# Mutating a minibinder against ribosomal RNA small subunit methyltransferase G

The target is bacterial ribosomal RNA small subunit methyltransferase G.

Target sequence: MPGQVKRPREALAQGAASILGRALTAHELDLFARYLGLLVRWQRSHRLIGSSNEMWIVEHLFLDSLLFLRLLPSTVRSLVDIGSGAGLPGIPIKIARSDVEVVLVESRRRRASFLSAVVRELALGRTRVVADRIESLLPELEGGVDAVVMRCAGDVDELMPLAARLLAPQGVVIASGPPRPRPLTRGEWV

Starting binder: MWRIEKARLIYDASDPDGPLRILELTLKNDSGKTKKALIAFFNSDNREAQKDAIFDFLEARARR

The predicted pose of the binder on its target:
């Protein structure tokens, strides 16, 4: 039966519904499928992610990225993804919240080139890639960003003050750390 | 220029498999104005535990 849902698409649909409390639309699923294809294709000649296995990508990259959405206030209209890498969590967030303006920040040129290809191929509106360090955005964006996201950024302590400078009032930083993040102390960064 | 003046822990899920910590930041600029922001930290080692911790936080917040 041609056109039947493959195991990765079904796993994404089921896991996303559980996380989000709503089903992904057919269009959102198609965007994830195209993103998945780009990840697998580029991984053949680039080291973007930990595995080219499609189920691994869904389970460890896509669904983990969608967790950010549960902490993302519905009022957020602008978002910066610091150290976006292969686009996690920024691109899954953009697919599921197309109303949000997203800036993907990645200083490594090959990764930034991949991000530009994804934004182009998926036709993601109001999404841009900044192939530079986050400091380059302060003159433009300081105090005006509703959300800053970071996944597995190795230097969260160093990046957090910069993230805080970007935030608008009532803004939020959402960060996922290494497998065992250090405890935070009162008035200090971890 | 905005700098972090204070960070207060407002939520701490102690589940070792799905830690969730939320801090309220107070930021202050050179003119003395302040603003509030949130930092949420979680990990992704166990997505189901993390989802449960996040849902518990959201339910607790909704009852306020």
């Amino acid at each position: 039966m041609p056109g039947q849902v493959k195991r990765p698409r079904e796993a994404l649909a089921q896991g996303a519904a559980s996380i989000l409390g709503r089903a992904l639309t057919a269009h959102e699923l198609d965007l994830f499928a195209r993103y998945l294809g780009l990840l697998v294709r580029w991984q053949r000649s680039h080291r973007l992610i930990g595995s080219s296995n499609e189920m691994w990508i869904v389970e460890h990259l896509f669904l983990d990225s969608l967790l950010f959405l549960r902490l993302l206030p519905s009022t957020v209209r602008s978002l910066v993804d610091i150290g976006s890498g292969a686009g996690l969590p920024g691109i899954p967030i953009k697919i599921a919240r197309s109303d949000v303006e997203v800036v993907l920040v990645e200083s490594r040129r090959r990764r930034a080139s991949f991000l530009s290809a994804v934004v182009r191929e998926l036709a993601l509106g109001r999404t841009r890639v900044v192939a530079d360090r986050i400091e380059s955005l302060l003159p433009e964006l300081e105090g005006g960003v509703d959300a800053v996201v970071m996944r597995c950024a190795g230097d969260v302590d160093e990046l957090m003050p910069l993230a805080a400078r970007l935030l608008a009032p009532q803004g939020v930083v959402i960060a996922s750390g290494p497998p065992r993040p250090r405890p935070l102390t009162r008035g200090e960064w971890v | 220029m905005w700098r972090i003046e204070k960070a207060r822990l407002i939520y701490d899920a102690s589940d070792p498999d799905g830690p969730l910590r939320i801090l309220e930041l107070t930021l202050k600029n050179d003119s003395g104005k302040t603003k509030k922001a949130l930092i949420a930290f979680f990990n992704s080692d166990n997505r189901e535990a993390q989802k449960d911790a996040i849902f518990d936080f959201l339910e607790a917040r909704a009852r306020r």

Every structure and outcome here comes from computation, not from an experiment.

## Variant 1

Q: True or false: L38->R with L58->F costs the binder predicted affinity.

A: True, a great deal, so the starting design stays. Binder L38, in the third strand, forms backbone hydrogen bonds with target G171 and V173, while helix residue L58 rests against target R70. The variant cannot be placed reliably. Arginine may disturb the strand pairing, but either mutation could be responsible.

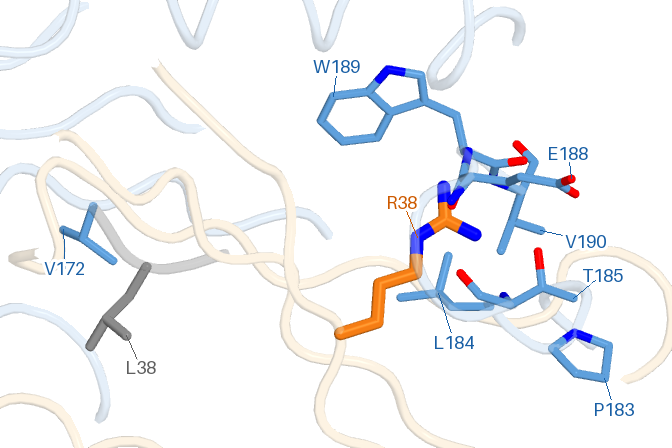
L38->R overlaid on the earlier pose near target V172 and W189, with the old side chain gray, the new one orange and target residues blue. In every panel, a dashed line is a polar contact in that particular model; the description keeps to bonds found in a majority of the models.

## Variant 2

Q: Is the target predicted to be bound less tightly after R21->K, L38->Y and I54->L?

A: Yes, less tightly, and none is kept. Binder R21 originally meets target P183, and I54 meets target L67 and L71. No dependable complex emerges, so the effect of a bulky ring on the pairing strand cannot be separated from the two conservative mutations.

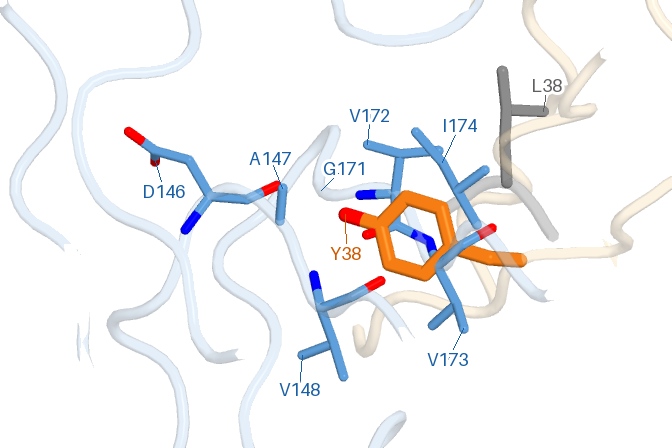
L38->Y overlaid on the earlier pose near target G171, V172 and V173.

## Variant 3

Q: Imagine the binder with only L23->F and F42->S changed. How does its predicted affinity compare?

A: It is far lower. Binder L23 touches target L184, while F42 nestles among target L67, F68, L71 and I174. Small, polar serine cannot fill that hydrophobic space, which makes it the likelier cause, although the variant's placement is uncertain.

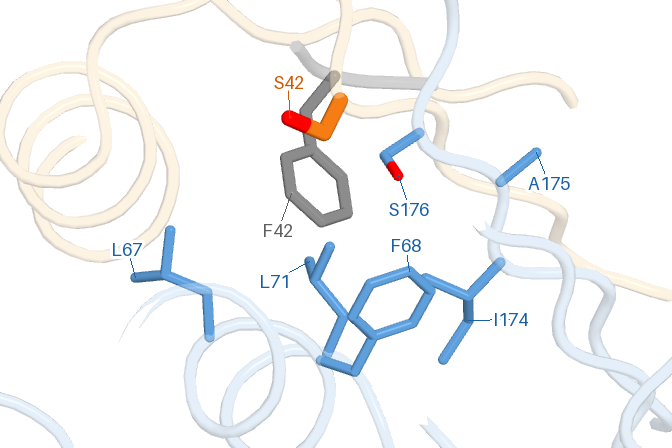
F42->S overlaid on the earlier pose among target L67, F68, L71 and I174.

## Variant 4

Q: Would dropping F41->K with L58->T mean missing a better binder?

A: No, predicted binding declines sharply. Binder F41 covers target V156, M160, A175 and L184. Lysine would bring charge to this greasy patch, and threonine at 58 may fall short of target R70, but no reliable structure confirms either idea.

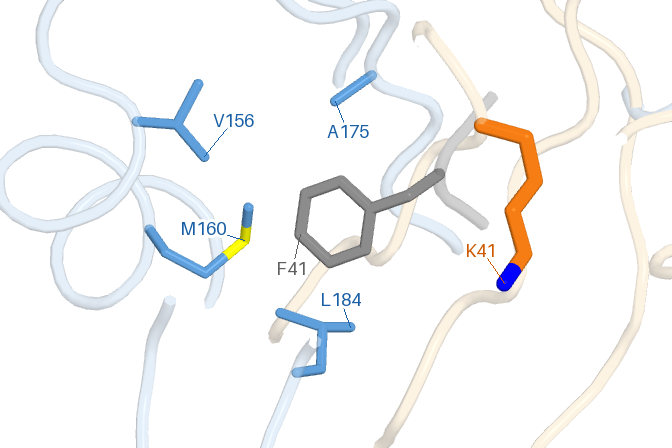
F41->K overlaid on the earlier pose near target V156, M160, A175 and L184.

## Variant 5

Q: Is I39->F with K51->L harmful or helpful?

A: Helpful, by prediction, and this becomes the best design so far. Binder F39 keeps isoleucine's contacts with target M160 and V173 and also reaches V156 and A175. Binder L51 gives up lysine's hydrogen bond to target S18 but stays against I19 and L67. Fuller hydrophobic packing plausibly outweighs the contacts that binder F57 and L58 lose.

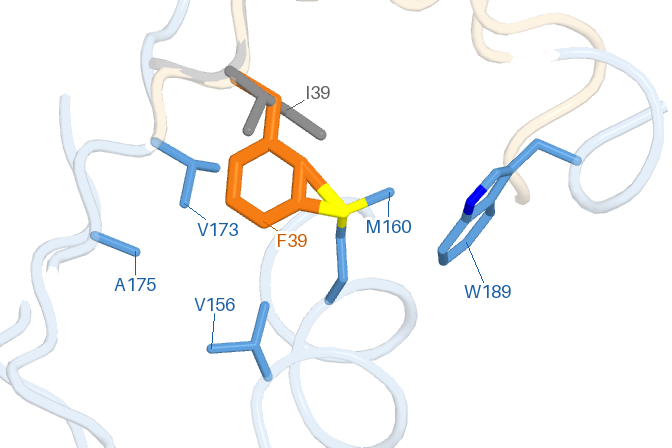
I39->F among target V156, M160, V173 and A175.

## Variant 6

Q: True or false: adding E5->V and L38->R weakens predicted binding.

A: True, severely, and no trustworthy pose remains. Binder E5 has no steady target contact beforehand, so suspicion falls again on arginine in the pairing strand, though valine could affect the binder's own fold.

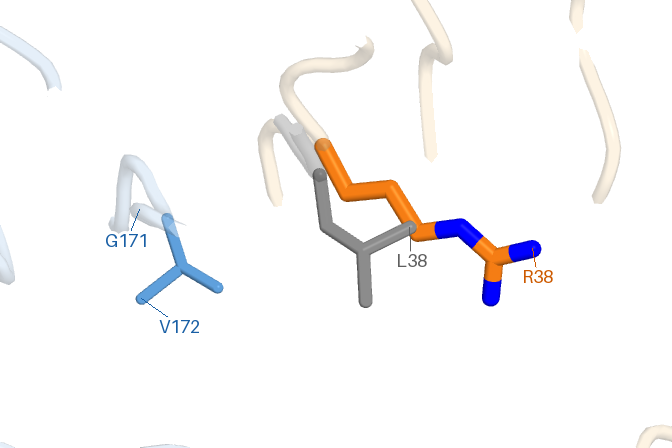
L38->R beside target G171 and V172.

## Variant 7

Q: Should we expect a looser hold on the target after A37->G and F41->E?

A: No, the predicted hold is tighter, and both mutations carry forward. Binder position 37 only grazes the target before and after. E41 gives up the ring's packing and just brushes target A175 and R180, while binder L38 gains contact with target V172 and binder L27 moves from target A164 to L167. Glutamate may suit the nearby arginine better than lysine would, but the contacts do not clearly explain the gain.

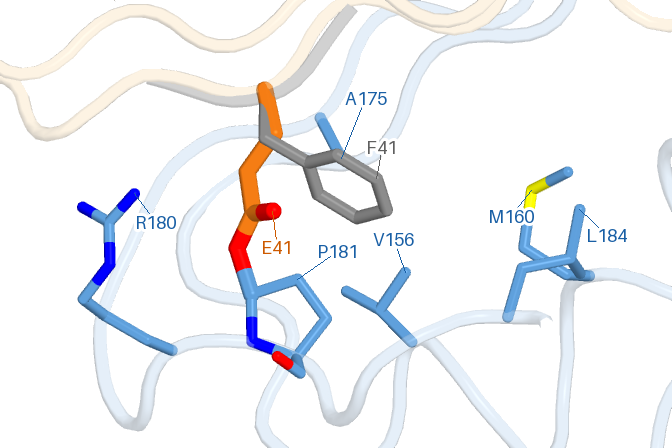
F41->E near target V156, A175, R180 and L184.

## Variant 8

Q: Picture the best design so far with A40->S and I54->Y. Where does its computed affinity land?

A: Far lower. Binder A40 pairs through its backbone with target V173 and A175, and I54 now lies against target R70 and L71. A hydroxyl on the strand or a large ring on the helix may fit poorly, though the new arrangement is too uncertain to tell.

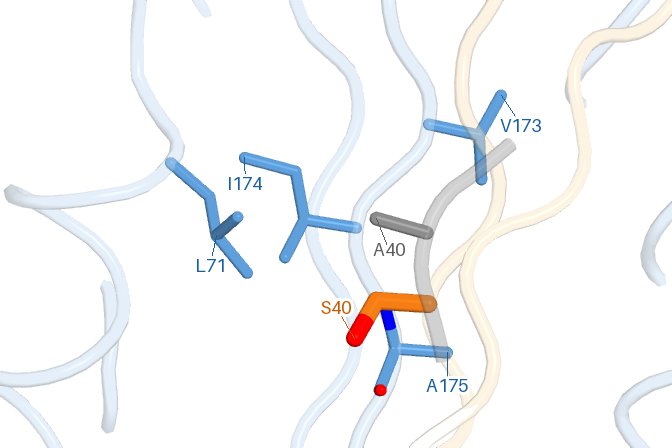
A40->S overlaid on the earlier pose near target L71, V173, I174 and A175.

## Variant 9

Q: If we skip K6->I, L38->P and L51->F, do we overlook an improvement?

A: No, predicted binding is far weaker, with no convincing complex. Binder K6 has no steady contact to lose, whereas L51 touches target I19 and L67. Proline at 38 is a natural suspect, because it lacks the backbone amide hydrogen used in strand pairing.

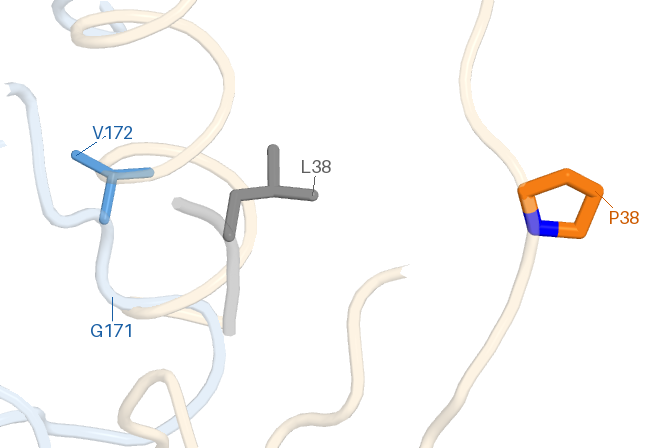
L38->P overlaid on the earlier pose beside target G171 and V172.

## Variant 10

Q: Do E5->R and K35->M together help or hurt?

A: They hurt predicted binding badly. Binder K35 donates a hydrogen bond to the backbone of target L167. Methionine lies along target L167, A168 and P169 but loses that bond, and binder L27 also loses its contact with target L167. Those losses may be the cause, although binder R5, which only skims target W189 and V190, could contribute.

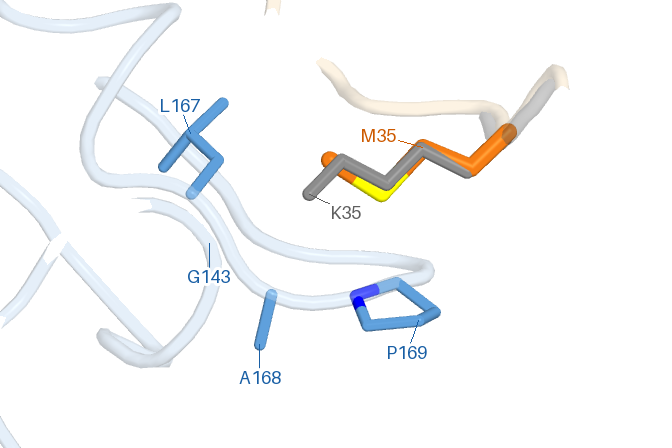
K35->M beside target L167, A168 and P169.

## Variant 11

Q: True or false: L27->G with F39->R sacrifices modelled binding.

A: True, a large amount. Binder L27 touches target L167, and F39 sits among target V156, M160, V173, A175 and W189. The variant has no reliable placement, but glycine removes a side chain and arginine would bury a charge, so both are plausible liabilities.

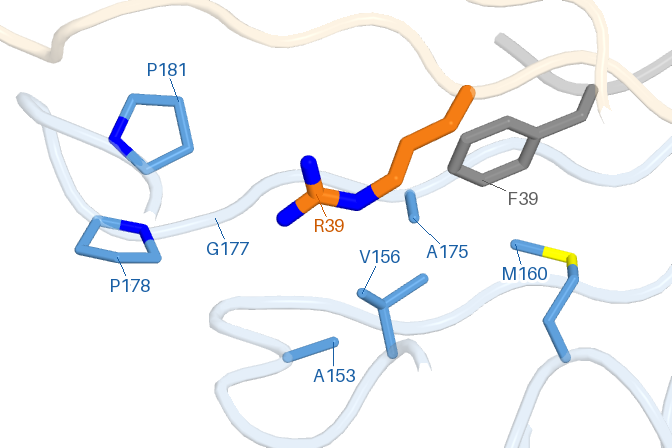
F39->R overlaid on the earlier pose near target V156, M160 and A175.

## Variant 12

Q: Does the predicted grip loosen after A7->K and L20->P?

A: Yes, greatly. Both positions start with only glancing contacts. Afterwards binder K7 meets target W189 and binder P20 meets target R180, but the binder shifts, separating its M1 and I4 from target R165 and M160, respectively. Proline may distort the binder's second strand.

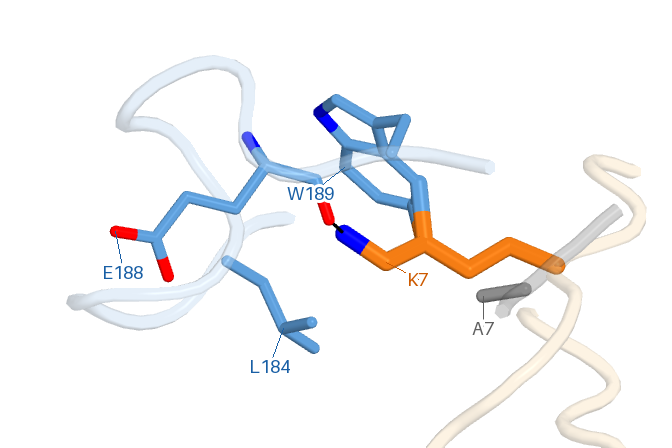
A7->K near target L184, E188 and W189, with the old binder overlaid on the new pose.

## Variant 13

Q: Suppose the best design so far takes on S14->A, P19->Y and F57->Y. How does its expected affinity compare?

A: It is higher, and all three are kept. Binder P19 has no steady contact, but Y19 hydrogen-bonds to the backbone of target P178 and lies against R180 and P181. Binder R21 and N43 gain hydrogen bonds to the same loop, although S44 lets go of target D64. Binder Y57 settles against target L71, while position 14 stays out of contact. Engaging the loop probably helps, but no mutation is tested alone.

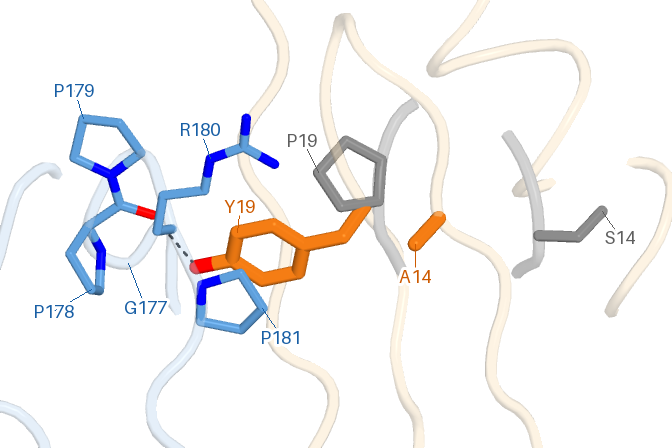
P19->Y and S14->A, with target P178, P179, R180 and P181.

## Variant 14

Q: Would leaving out L25->F, K35->Y and F42->Y cost us a better design?

A: No, predicted binding falls steeply. Binder F25 and Y35 both add packing around target L167, and Y35 keeps the hydrogen bond there. Binder Y42 bonds to the backbone of target D64 and touches L67, but loses L71 and I174. Its hydroxyl may pull the ring from its hydrophobic seat, though contacts alone hardly explain so large a drop.

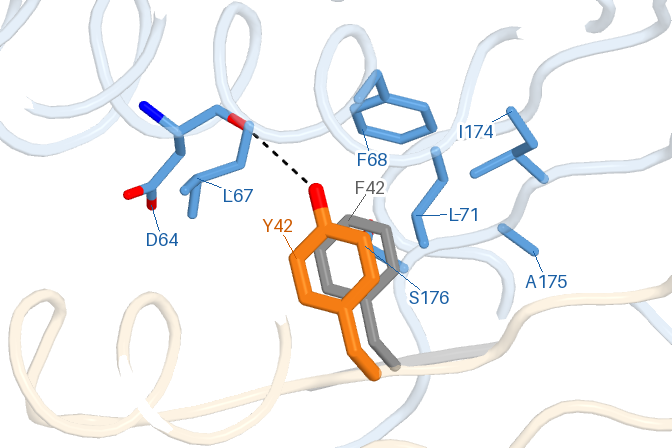
F42->Y among target D64, L67, F68, L71 and I174.

## Variant 15

Q: Are L23->E, L38->R and D45->T harmful or helpful together?

A: Very harmful, according to the prediction. Binder E23 loses leucine's contact with target L184, and binder R38 keeps its backbone pairing with target V173 but not G171. Binder position 45 has no steady contact either way. The binder shifts, and its Y19 leaves target P178 and R180. Replacing hydrophobic contacts with charges may unseat the sheet.

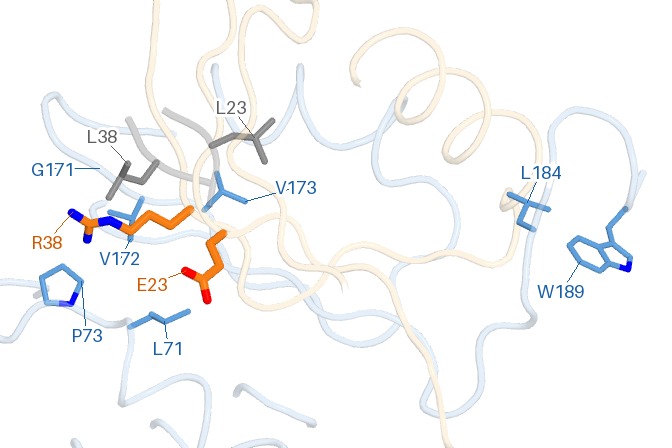
L38->R and L23->E near target G171, V172, V173 and L184.

## What the predictions favor

The overall best is variant 13, predicted to bind far better than the starting design. It carries S14->A, P19->Y, A37->G, I39->F, F41->E, K51->L and F57->Y.

Final binder: MWRIEKARLIYDAADPDGYLRILELTLKNDSGKTKKGLFAEFNSDNREAQLDAIFDYLEARARR

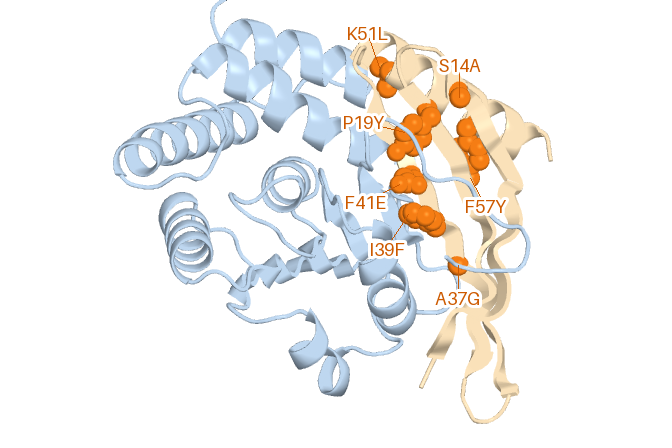
The final complex, with the target pale blue, the binder pale orange and the mutated side chains as orange spheres.

The predictions favor a binder strand, residues 36 to 42, that pairs with the target's backbone from Q170 to G177. Because the mutations come in groups, individual preferences are inferences. That strand does best with leucine at 38, small alanine at 40, and phenylalanines at 39 and 42 to fill the hydrophobic patches around target M160 and F68. Position 41 accepts glutamate, which ends up in a salt bridge with target R182.

Around the strand, the favored binder has tyrosine at 19 for the target's proline-rich loop, leucines at 23 and 27 for target L184 and L167, and lysine at 35 to bond with the target's backbone. Its helix lays L51, I54, F55 and Y57 across target I19, L67, R70 and L71, while binder R47, never mutated, forms salt bridges with target E59 and D64.

The predictions argue against prolines at binder positions 20 and 38, charges at 23, 38 or 39, and hydroxyl-bearing side chains at 42.